The target is a DUF3347 domain-containing protein.

Target sequence: MKKIFLAVVLIAAAWINPSFAQSSQTPSLLTAYYDIKNALVNSDAATAALKATEFSKALTGIDTKSMTPSERTVFTGLQEKLALDAEHISDTKDIAHQRDHFADFSTNIFKLAKAVKLSSGSIYYDYCPMKKSYWLSDKAEIKNPYYGKQMLTCGAVKETLN

Starting minibinder: DEEAFFKLIDSADSPERYKKAVRRLYQEYKAKGLADELAKKQIKLFRAWAKEFAKENGYSKEWEEKMVQSFAKSFKETLEEVKKELQ

Folding the sequences together gives this model.
Amino acid sequence: MKKIFLAVVLIAAAWINPSFAQSSQTPSLLTAYYDIKNALVNSDAATAALKATEFSKALTGIDTKSMTPSERTVFTGLQEKLALDAEHISDTKDIAHQRDHFADFSTNIFKLAKAVKLSSGSIYYDYCPMKKSYWLSDKAEIKNPYYGKQMLTCGAVKETLN
Amino acid sequence: DEEAFFKLIDSADSPERYKKAVRRLYQEYKAKGLADELAKKQIKLFRAWAKEFAKENGYSKEWEEKMVQSFAKSFKETLEEVKKELQ
């Protein structure tokens, strides 16, 4: 019943090149989203909640000064919705409730991704017909976050952003 | 039969609720002497839904088969867990 020492990992990161450590300590917004998604694929409610907290931190750390005025308008219009969705996921251990909020969360992230360049790589916008809900993935392979193993391949790529 | 199938699907977003739904179906089928038909029946119902959905949305037969295989695998694995717990 002993917890793993996460503090040791943070101390080790502090001894690495400051430039390299700085880039590794601020995960992208989309990376934090994928961490939540993958936790839900694994039916891991505790990790989903933890990663949703990390998303909230990443969201408040976004520098909007590099955005165009139209990009900034879209971001600020979605920021409160994204924060609320992440909060709802972090505040429960009921995986079905997390998955319900993840649906709105995913739609809002995709609206943001269409207006603001969030990644240099492809973003796959996937749809689950049984849940009637979308999600985003960095891979074309379908791994369903709404059902996990119960219907792991339930879905199809609806749209791809490059 | 279709009603029970859709209740099973509605439970699939929670591993605990899904397993409870499979247990209930197994006990119902076993009481009728039809336990060996349960998986075949549920997979047939899922395939019928997947086929109609694929036709309506232009998805391939390969998509349909992947969907059916994923459902069948999960259902059979859960059913085996249920059988062990009830014995």
């Amino acid at each position: 019943m002993k917890k793993i020492f996460l503090a040791v990992v943070l101390i080790a990161a502090a001894w690495i090149n400051p430039s390299f450590a700085q880039s590794s300590q601020t995960p992208s917004l989309l990376t934090a989203y994928y961490d939540i998604k993958n936790a839900l694929v694994n039916s891991d409610a505790a990790t989903a909640a933890l990663k949703a907290t990390e998303f909230s931190k990443a969201l408040t750390g976004i520098d909007t000064k590099s955005m165009t005025p139209s990009e900034r308008t879209v971001f600020t219009g979605l920021q409160e919705k994204l924060a609320l969705d992440a909060e709802h996921i972090s505040d429960t251990k009921d995986i079905a409730h997390q998955r319900d909020h993840f649906a709105d969360f995913s739609t809002n992230i995709f609206k943001l991704a269409k207006a603001v360049k969030l990644s240099s790589g492809s973003i796959y916008y996937d749809y689950c017909p049984m849940k009637k809900s979308y999600w985003l993935s960095d891979k074309a392979e379908i791994k369903n976050p709404y059902y996990g193993k119960q219907m792991l391949t339930c879905g199809a790529v609806k749209e791809t952003l490059n | 039969d279709e009603e029970a199938f859709f209740k099973l699907i509605d439970s699939a977003d929670s591993p605990e609720r899904y397993k409870k739904a499979v247990r209930r179906l197994y006990q119902e089928y076993k009481a009728k002497g039809l336990a060996d038909e349960l998986a075949k029946k549920q997979i047939k119902l899922f395939r019928a839904w997947a086929k109609e959905f694929a036709k309506e949305n232009g998805y391939s037969k390969e998509w349909e088969e992947k969907m059916v295989q994923s459902f069948a695998k999960s259902f059979k694995e859960t059913l085996e867990e249920v059988k062990k717990e009830l014995q």

Every structure and outcome here is a prediction model's reading of the interface, and none is a lab measurement.

## Mutant 1: W49Y + M67Q

In the starting binder, W49 on helix 3 rests against target P129 and M130, while M67 on helix 4 touches target C154. Computed binding goes up, making this double mutant the current lead. Y49 keeps only M130, but Q67 hydrogen-bonds to the backbone of target T153 and C154 and to the T153 side chain. An amide plausibly suits this exposed loop backbone, though the two edits share the credit.

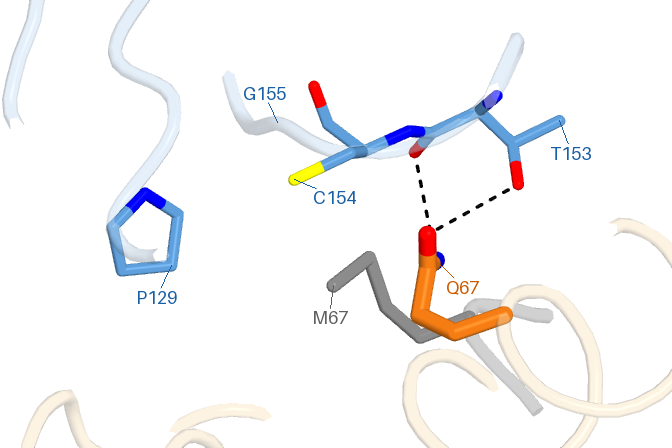
M67Q, with the old side chain in gray, the new one in orange, and target P129, T153, C154 and G155 in blue. Here and below, any dashes link polar atoms that lie close in one sampled model; the discussion ignores those that don't recur across predictions.

## Mutant 2: S14D

Binder S14, in the loop after helix 1, only grazes target I95, A96 and R99. With aspartate here, the design is expected to be a much stronger binder, and it becomes the current lead. The contacts don't explain why: D14 sits near target D94, a like charge that should repel it. One possibility is that aspartate stabilizes the start of binder helix 2, where a negative charge is generally favorable.

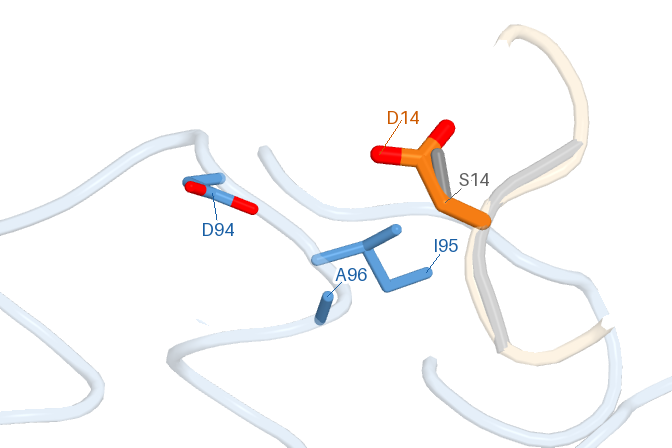
S14D beside target D94, I95 and A96.

## Mutant 3: D14I

The lead's D14, close to target D94, is swapped for a branched hydrophobic residue. The mutant scores far below the current lead, so D14 stays. The model cannot place the binder with confidence, leaving no contacts to interpret. Any relief from charge repulsion is apparently outweighed, perhaps because isoleucine caps a helix poorly.

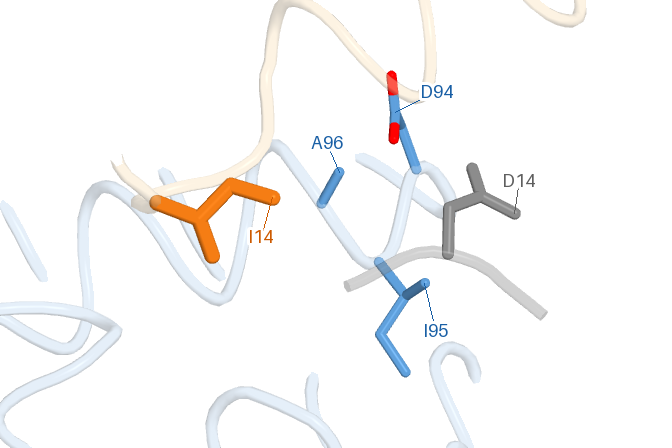
D14I laid onto the earlier design's pose, with target D94, I95 and A96.

## Mutant 4: D14R

Here the same aspartate becomes arginine, putting an opposite charge near target D94. By the model, this design is far less likely to bind, and it is set aside. No reliable binding arrangement emerges, so there is no evidence for a salt bridge. The preference at position 14 may have more to do with the binder's own loop shape than with charge pairing.

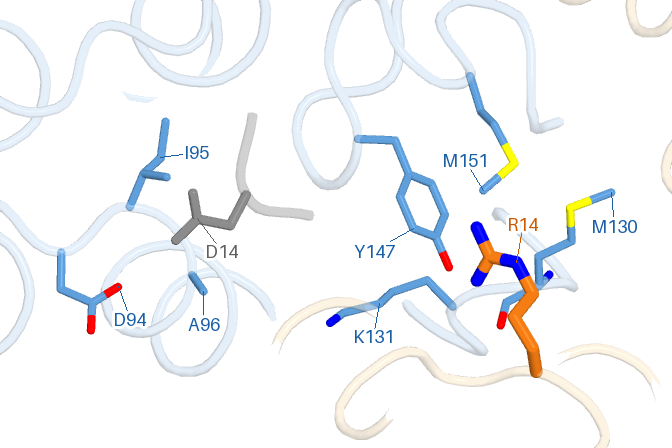
D14R superimposed on the earlier design's pose, with target residues including D94, K131 and Y147.

## Mutant 5: I9T

I9, on binder helix 1, makes only glancing contact with target Y147 and M151 in the current lead. Computed binding drops sharply with threonine, and I9 is kept. T9 does sit against target M130 and M151, so lack of contact is not the explanation. Its hydroxyl is probably a poor match for these greasy methionines.

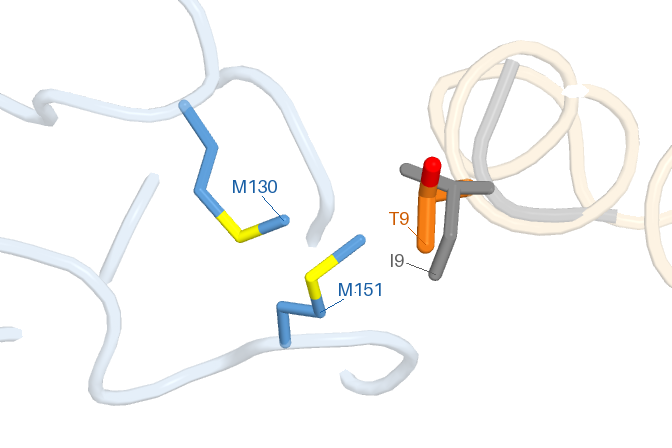
I9T next to target M130 and M151.

## Mutant 6: Q67N

This edit shortens binder Q67, which hydrogen-bonds to the backbone of target T153 and C154 and also bonds to and leans on the T153 side chain. It is predicted to be very harmful, and the lead is unchanged. N67 retains the backbone bonds but loses the other contacts with T153. Glutamine's extra methylene seems to supply the reach needed to engage the loop fully.

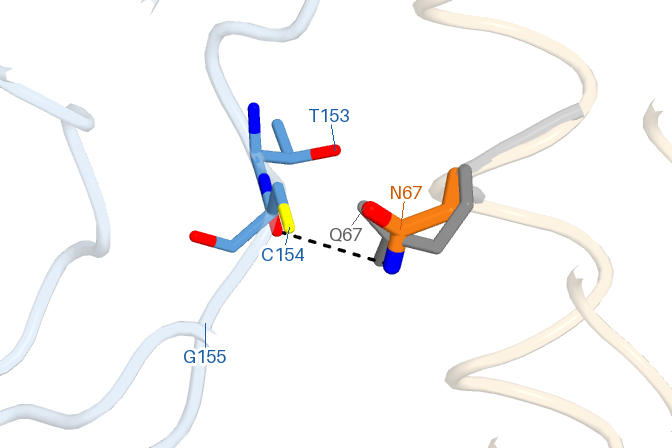
Q67N with target T153, C154 and G155.

## Mutant 7: Q67Y

An aromatic ring replaces the binder amide that holds target T153 and C154. The model expects a much weaker binder, so Q67 remains. Y67 lies against target M151 and C154 without glutamine's hydrogen bonds. Other contacts shift too: binder A12 gains target M151, while binder F46 loses M130. The added packing appears to be a poor trade for polar bonds to the loop.

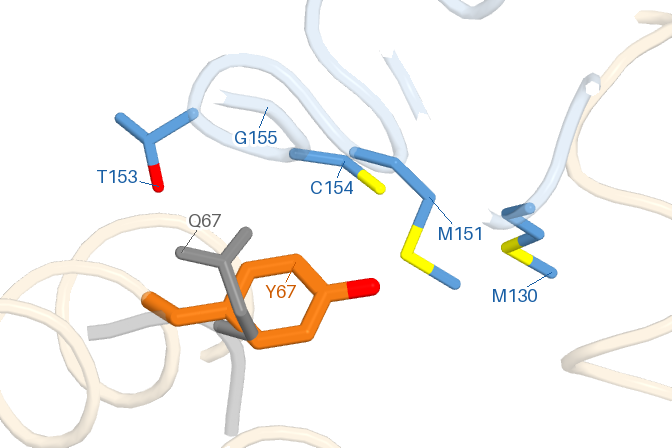
Q67Y among target M130, M151, T153, C154 and G155.

## Mutant 8: W63K

W63, on binder helix 4, lies against target P129 and donates a hydrogen bond to the backbone of G155. The lysine version scores far below the current lead and is dropped. K63 still bonds to G155 but leaves P129, and binder F46, Y59 and Q67 also lose contacts. A new salt bridge from binder E77 to target K149 does not make up for this. A flexible chain likely cannot brace the site as a rigid indole does.

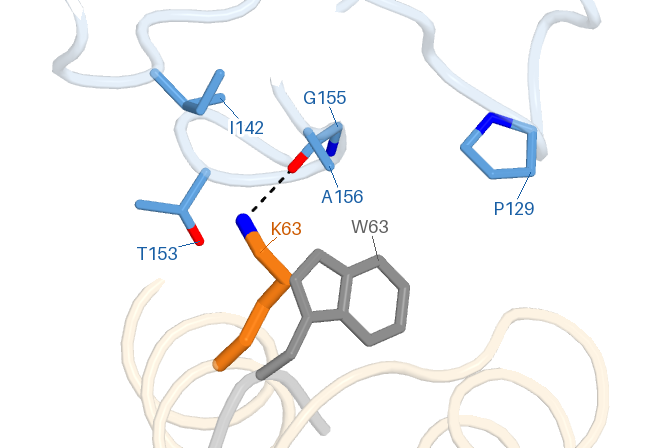
W63K near target P129, T153, G155 and A156.

## Mutant 9: R17L + F46L

In the current lead, R17 on helix 2 has no consistent partner on the target, while F46 on helix 3 covers target M130 and M151. Together the edits lower computed binding, and neither is carried forward. L17 likewise finds no partner, and L46 reaches only M130. Losing M151 is a reasonable suspect, but an effect of R17L cannot be excluded.

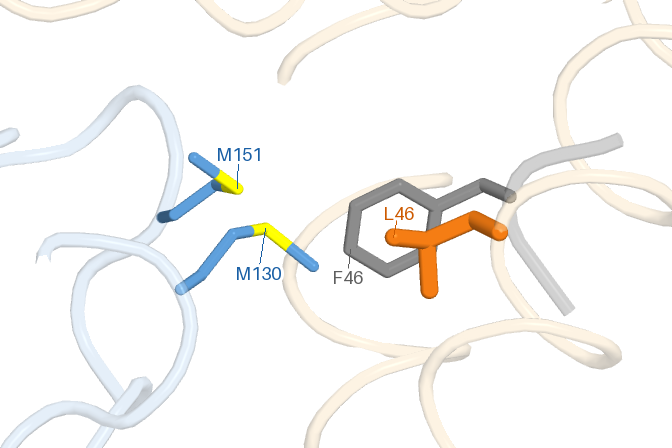
F46L facing target M130 and M151.

## Mutant 10: I9L

Binder I9, which brushes target Y147 and M151, is exchanged for its isomer. The result is less likely to bind, by the model, so isoleucine stays. L9 contacts M151, and nothing in the contacts accounts for the decline. Since the penalty is smaller than with threonine, the position may value hydrophobic character first and isoleucine's particular shape second.

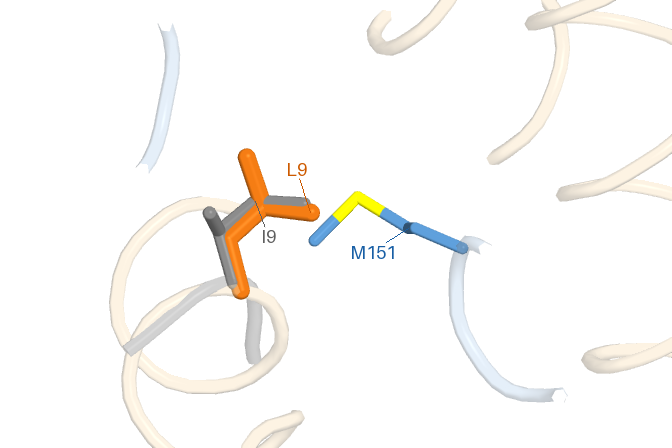
I9L beside target M151.

## Mutant 11: A12K + Q67Y

A12 on binder helix 1 nestles against target Y147 and Q150, and binder Q67 bonds to T153 and C154. Computed binding falls steeply with this pair, and the lead stands. The predicted placement is too uncertain to read. Lysine may crowd the space that alanine fills, but Q67Y alone already carries a large penalty, so the effect of A12K is unknown.

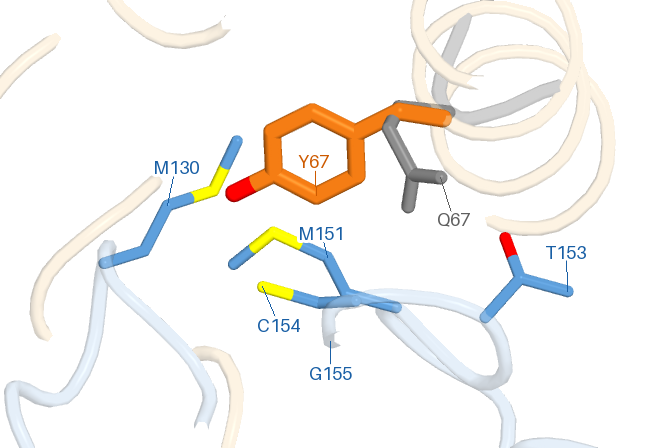
Q67Y laid onto the earlier design's pose, near target M130, M151, T153 and C154.

## Mutant 12: W63F

Phenylalanine keeps an aromatic ring where binder W63 meets target P129 and bonds to G155. This mutant is expected to be a far weaker binder, and W63 is retained. F63 only skims G155 and no longer covers P129, and binder F53 and Y59 lose their contacts with target M130 and P129, respectively. Taken with W63K, this suggests that the site needs both tryptophan's broad ring and its NH donor.

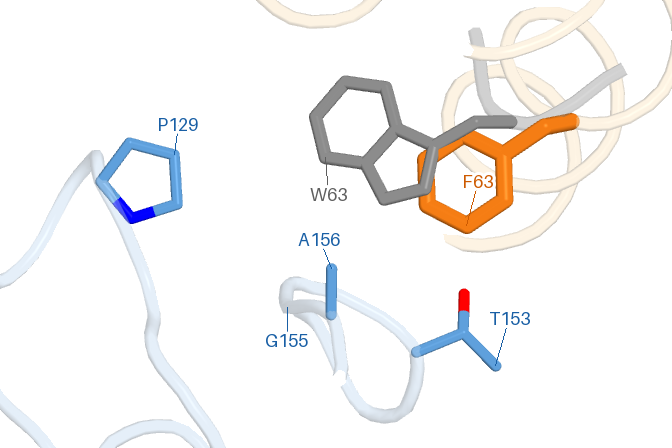
W63F with target P129, T153, G155 and A156.

## Mutant 13: D13S

Binder loop residue D13 forms a salt bridge with target K131, touches Y147, and makes a backbone hydrogen bond to R99, all while sitting near the like-charged D100. Serine is predicted to be harmful and is not adopted. S13 preserves the R99 and Y147 contacts. Giving up K131 with nothing in its place probably costs more than escaping D100 saves.

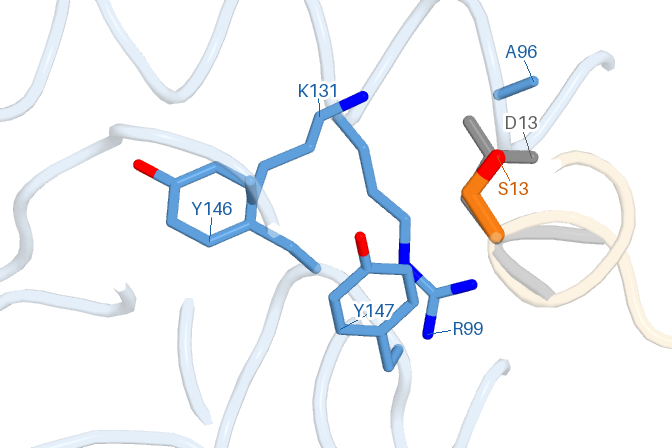
D13S near target R99, K131 and Y147.

## Mutant 14: I9V + D13K

One edit trims binder I9, lightly in touch with target Y147 and M151. The other reverses the charge of binder D13, which pairs with target K131 close to D100. The combination scores far below the current lead and is discarded. Yet V9 meets M130 and M151, and K13 forms a salt bridge with D100. K13 also lies against the positive K131, and binder F53 and Y59 lose contacts at M130 and P129. These changes may contribute, but neither edit can be blamed alone.

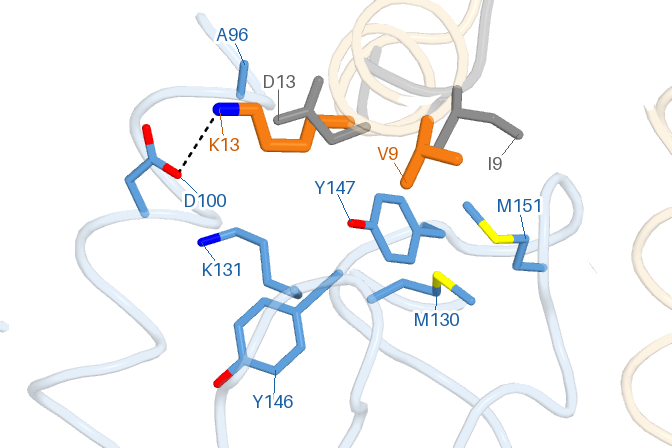
D13K and I9V with target D100, M130, K131, Y147 and M151.

## Mutant 15: F53I

F53, on binder helix 3, sits over target P129 and M130. Isoleucine makes the design more likely to bind, by the model, and this mutant takes over as the current lead. I53 touches the same residues, so the contacts alone don't explain the gain. A more compact hydrophobic side chain may simply fit this nonpolar patch more comfortably.

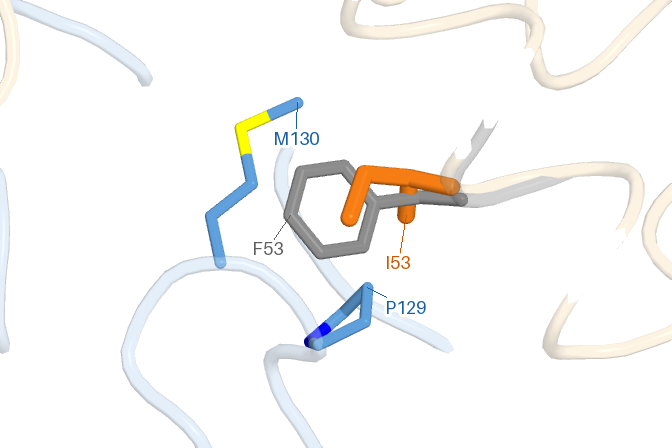
F53I against target P129 and M130.

## Mutant 16: D13T

Threonine removes the charge from binder D13, the salt-bridge partner of target K131 and a neighbor of R99, D100 and Y147. Computed binding is about the same, and the lead keeps D13. T13 holds on to R99 and Y147 and also nestles against K131, which serine does not. The salt bridge therefore looks replaceable if packing takes its place, although the serine mutant was built without F53I.

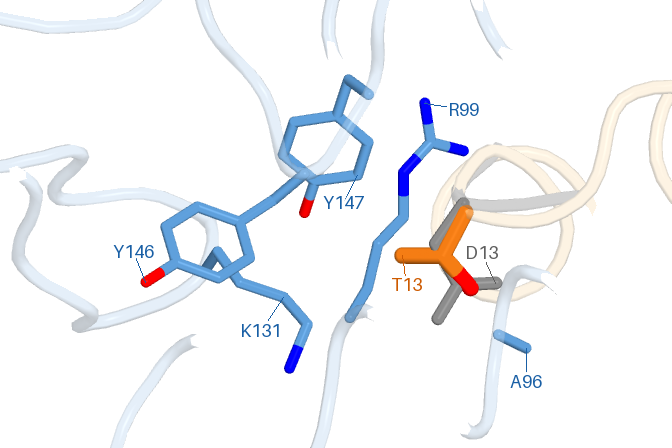
D13T beside target R99, K131 and Y147.

## Mutant 17: F46Y

This edit adds a hydroxyl to binder F46, the ring spanning target M130 and M151. It is predicted to be harmless but no real help, so F46 stays. Y46 covers both methionines, and binder S70 picks up a contact with target T153. The ring seems to do the work, with the hydroxyl merely tolerated.

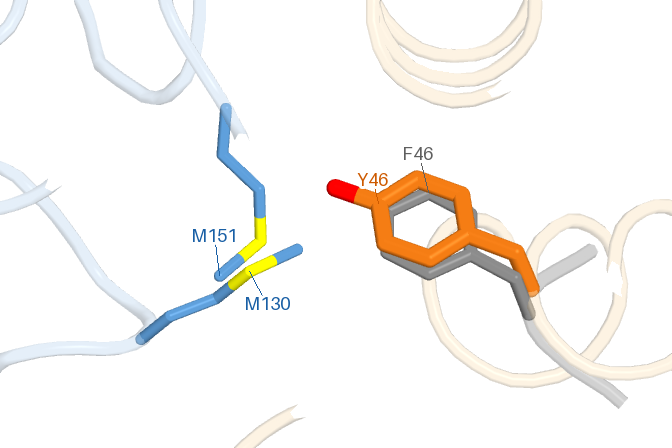
F46Y over target M130 and M151.

## Mutant 18: Y18F + Q67M

Y18 on binder helix 2 leans on target Q150, while binder Q67, bonded to T153 and C154, reverts to its starting methionine. Computed binding goes down, and neither edit is kept. F18 still meets Q150, but M67 only touches C154, and binder K66 loses its contact with T153. The missing hydrogen bonds are the likelier cause, in line with the other position 67 variants, though Y18F is not tested alone.

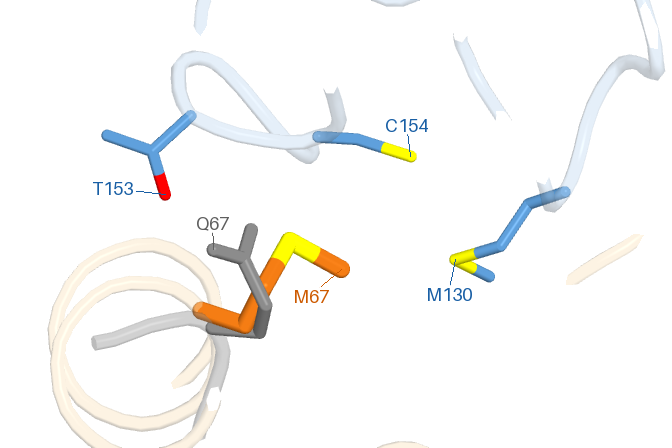
Q67M with target M130, T153 and C154.

## What the predictions favor

The best design of the series is mutant 15, which carries S14D + W49Y + F53I + M67Q. It scores far above the starting binder, and its interface is predicted with confidence.

Final sequence: DEEAFFKLIDSADDPERYKKAVRRLYQEYKAKGLADELAKKQIKLFRAYAKEIAKENGYSKEWEEKQVQSFAKSFKETLEEVKKELQ

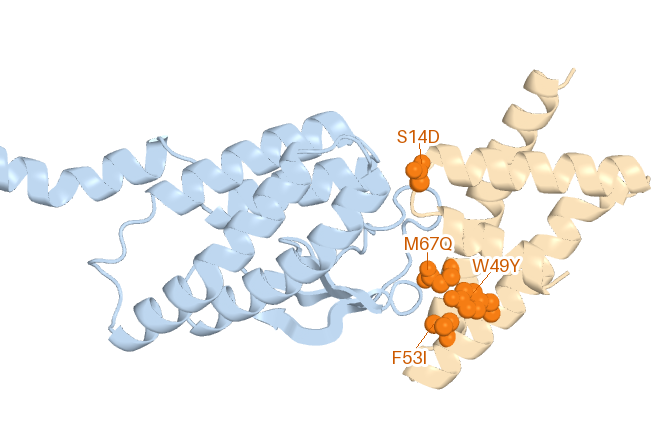
The whole final complex, with the target in pale blue, the binder in pale orange, and side chains that differ from the start as orange spheres.

The predictions favor well-fitted hydrophobic cover over target P129, M130 and M151. On the binder, that means isoleucine at 9 and 53 and an aromatic ring, phenylalanine or tyrosine, at 46. Y49 also lies on this patch, though its own contribution is not isolated. Along target T153 to G155, the model prefers side chains with both the reach to pack and the groups to hydrogen-bond: tryptophan at 63 and glutamine at 67.

In the binder loop facing target D94 to D100, aspartate is strongly favored at 14, despite the like charge nearby. Position 13 accepts aspartate or threonine, both of which stay in touch with target K131 and Y147.

The edits to avoid, by the model, are threonine or leucine at 9, serine at 13, isoleucine or arginine at 14, a residue at 63 that offers only a ring or only a donor, and a shorter amide or bulky aromatic at 67.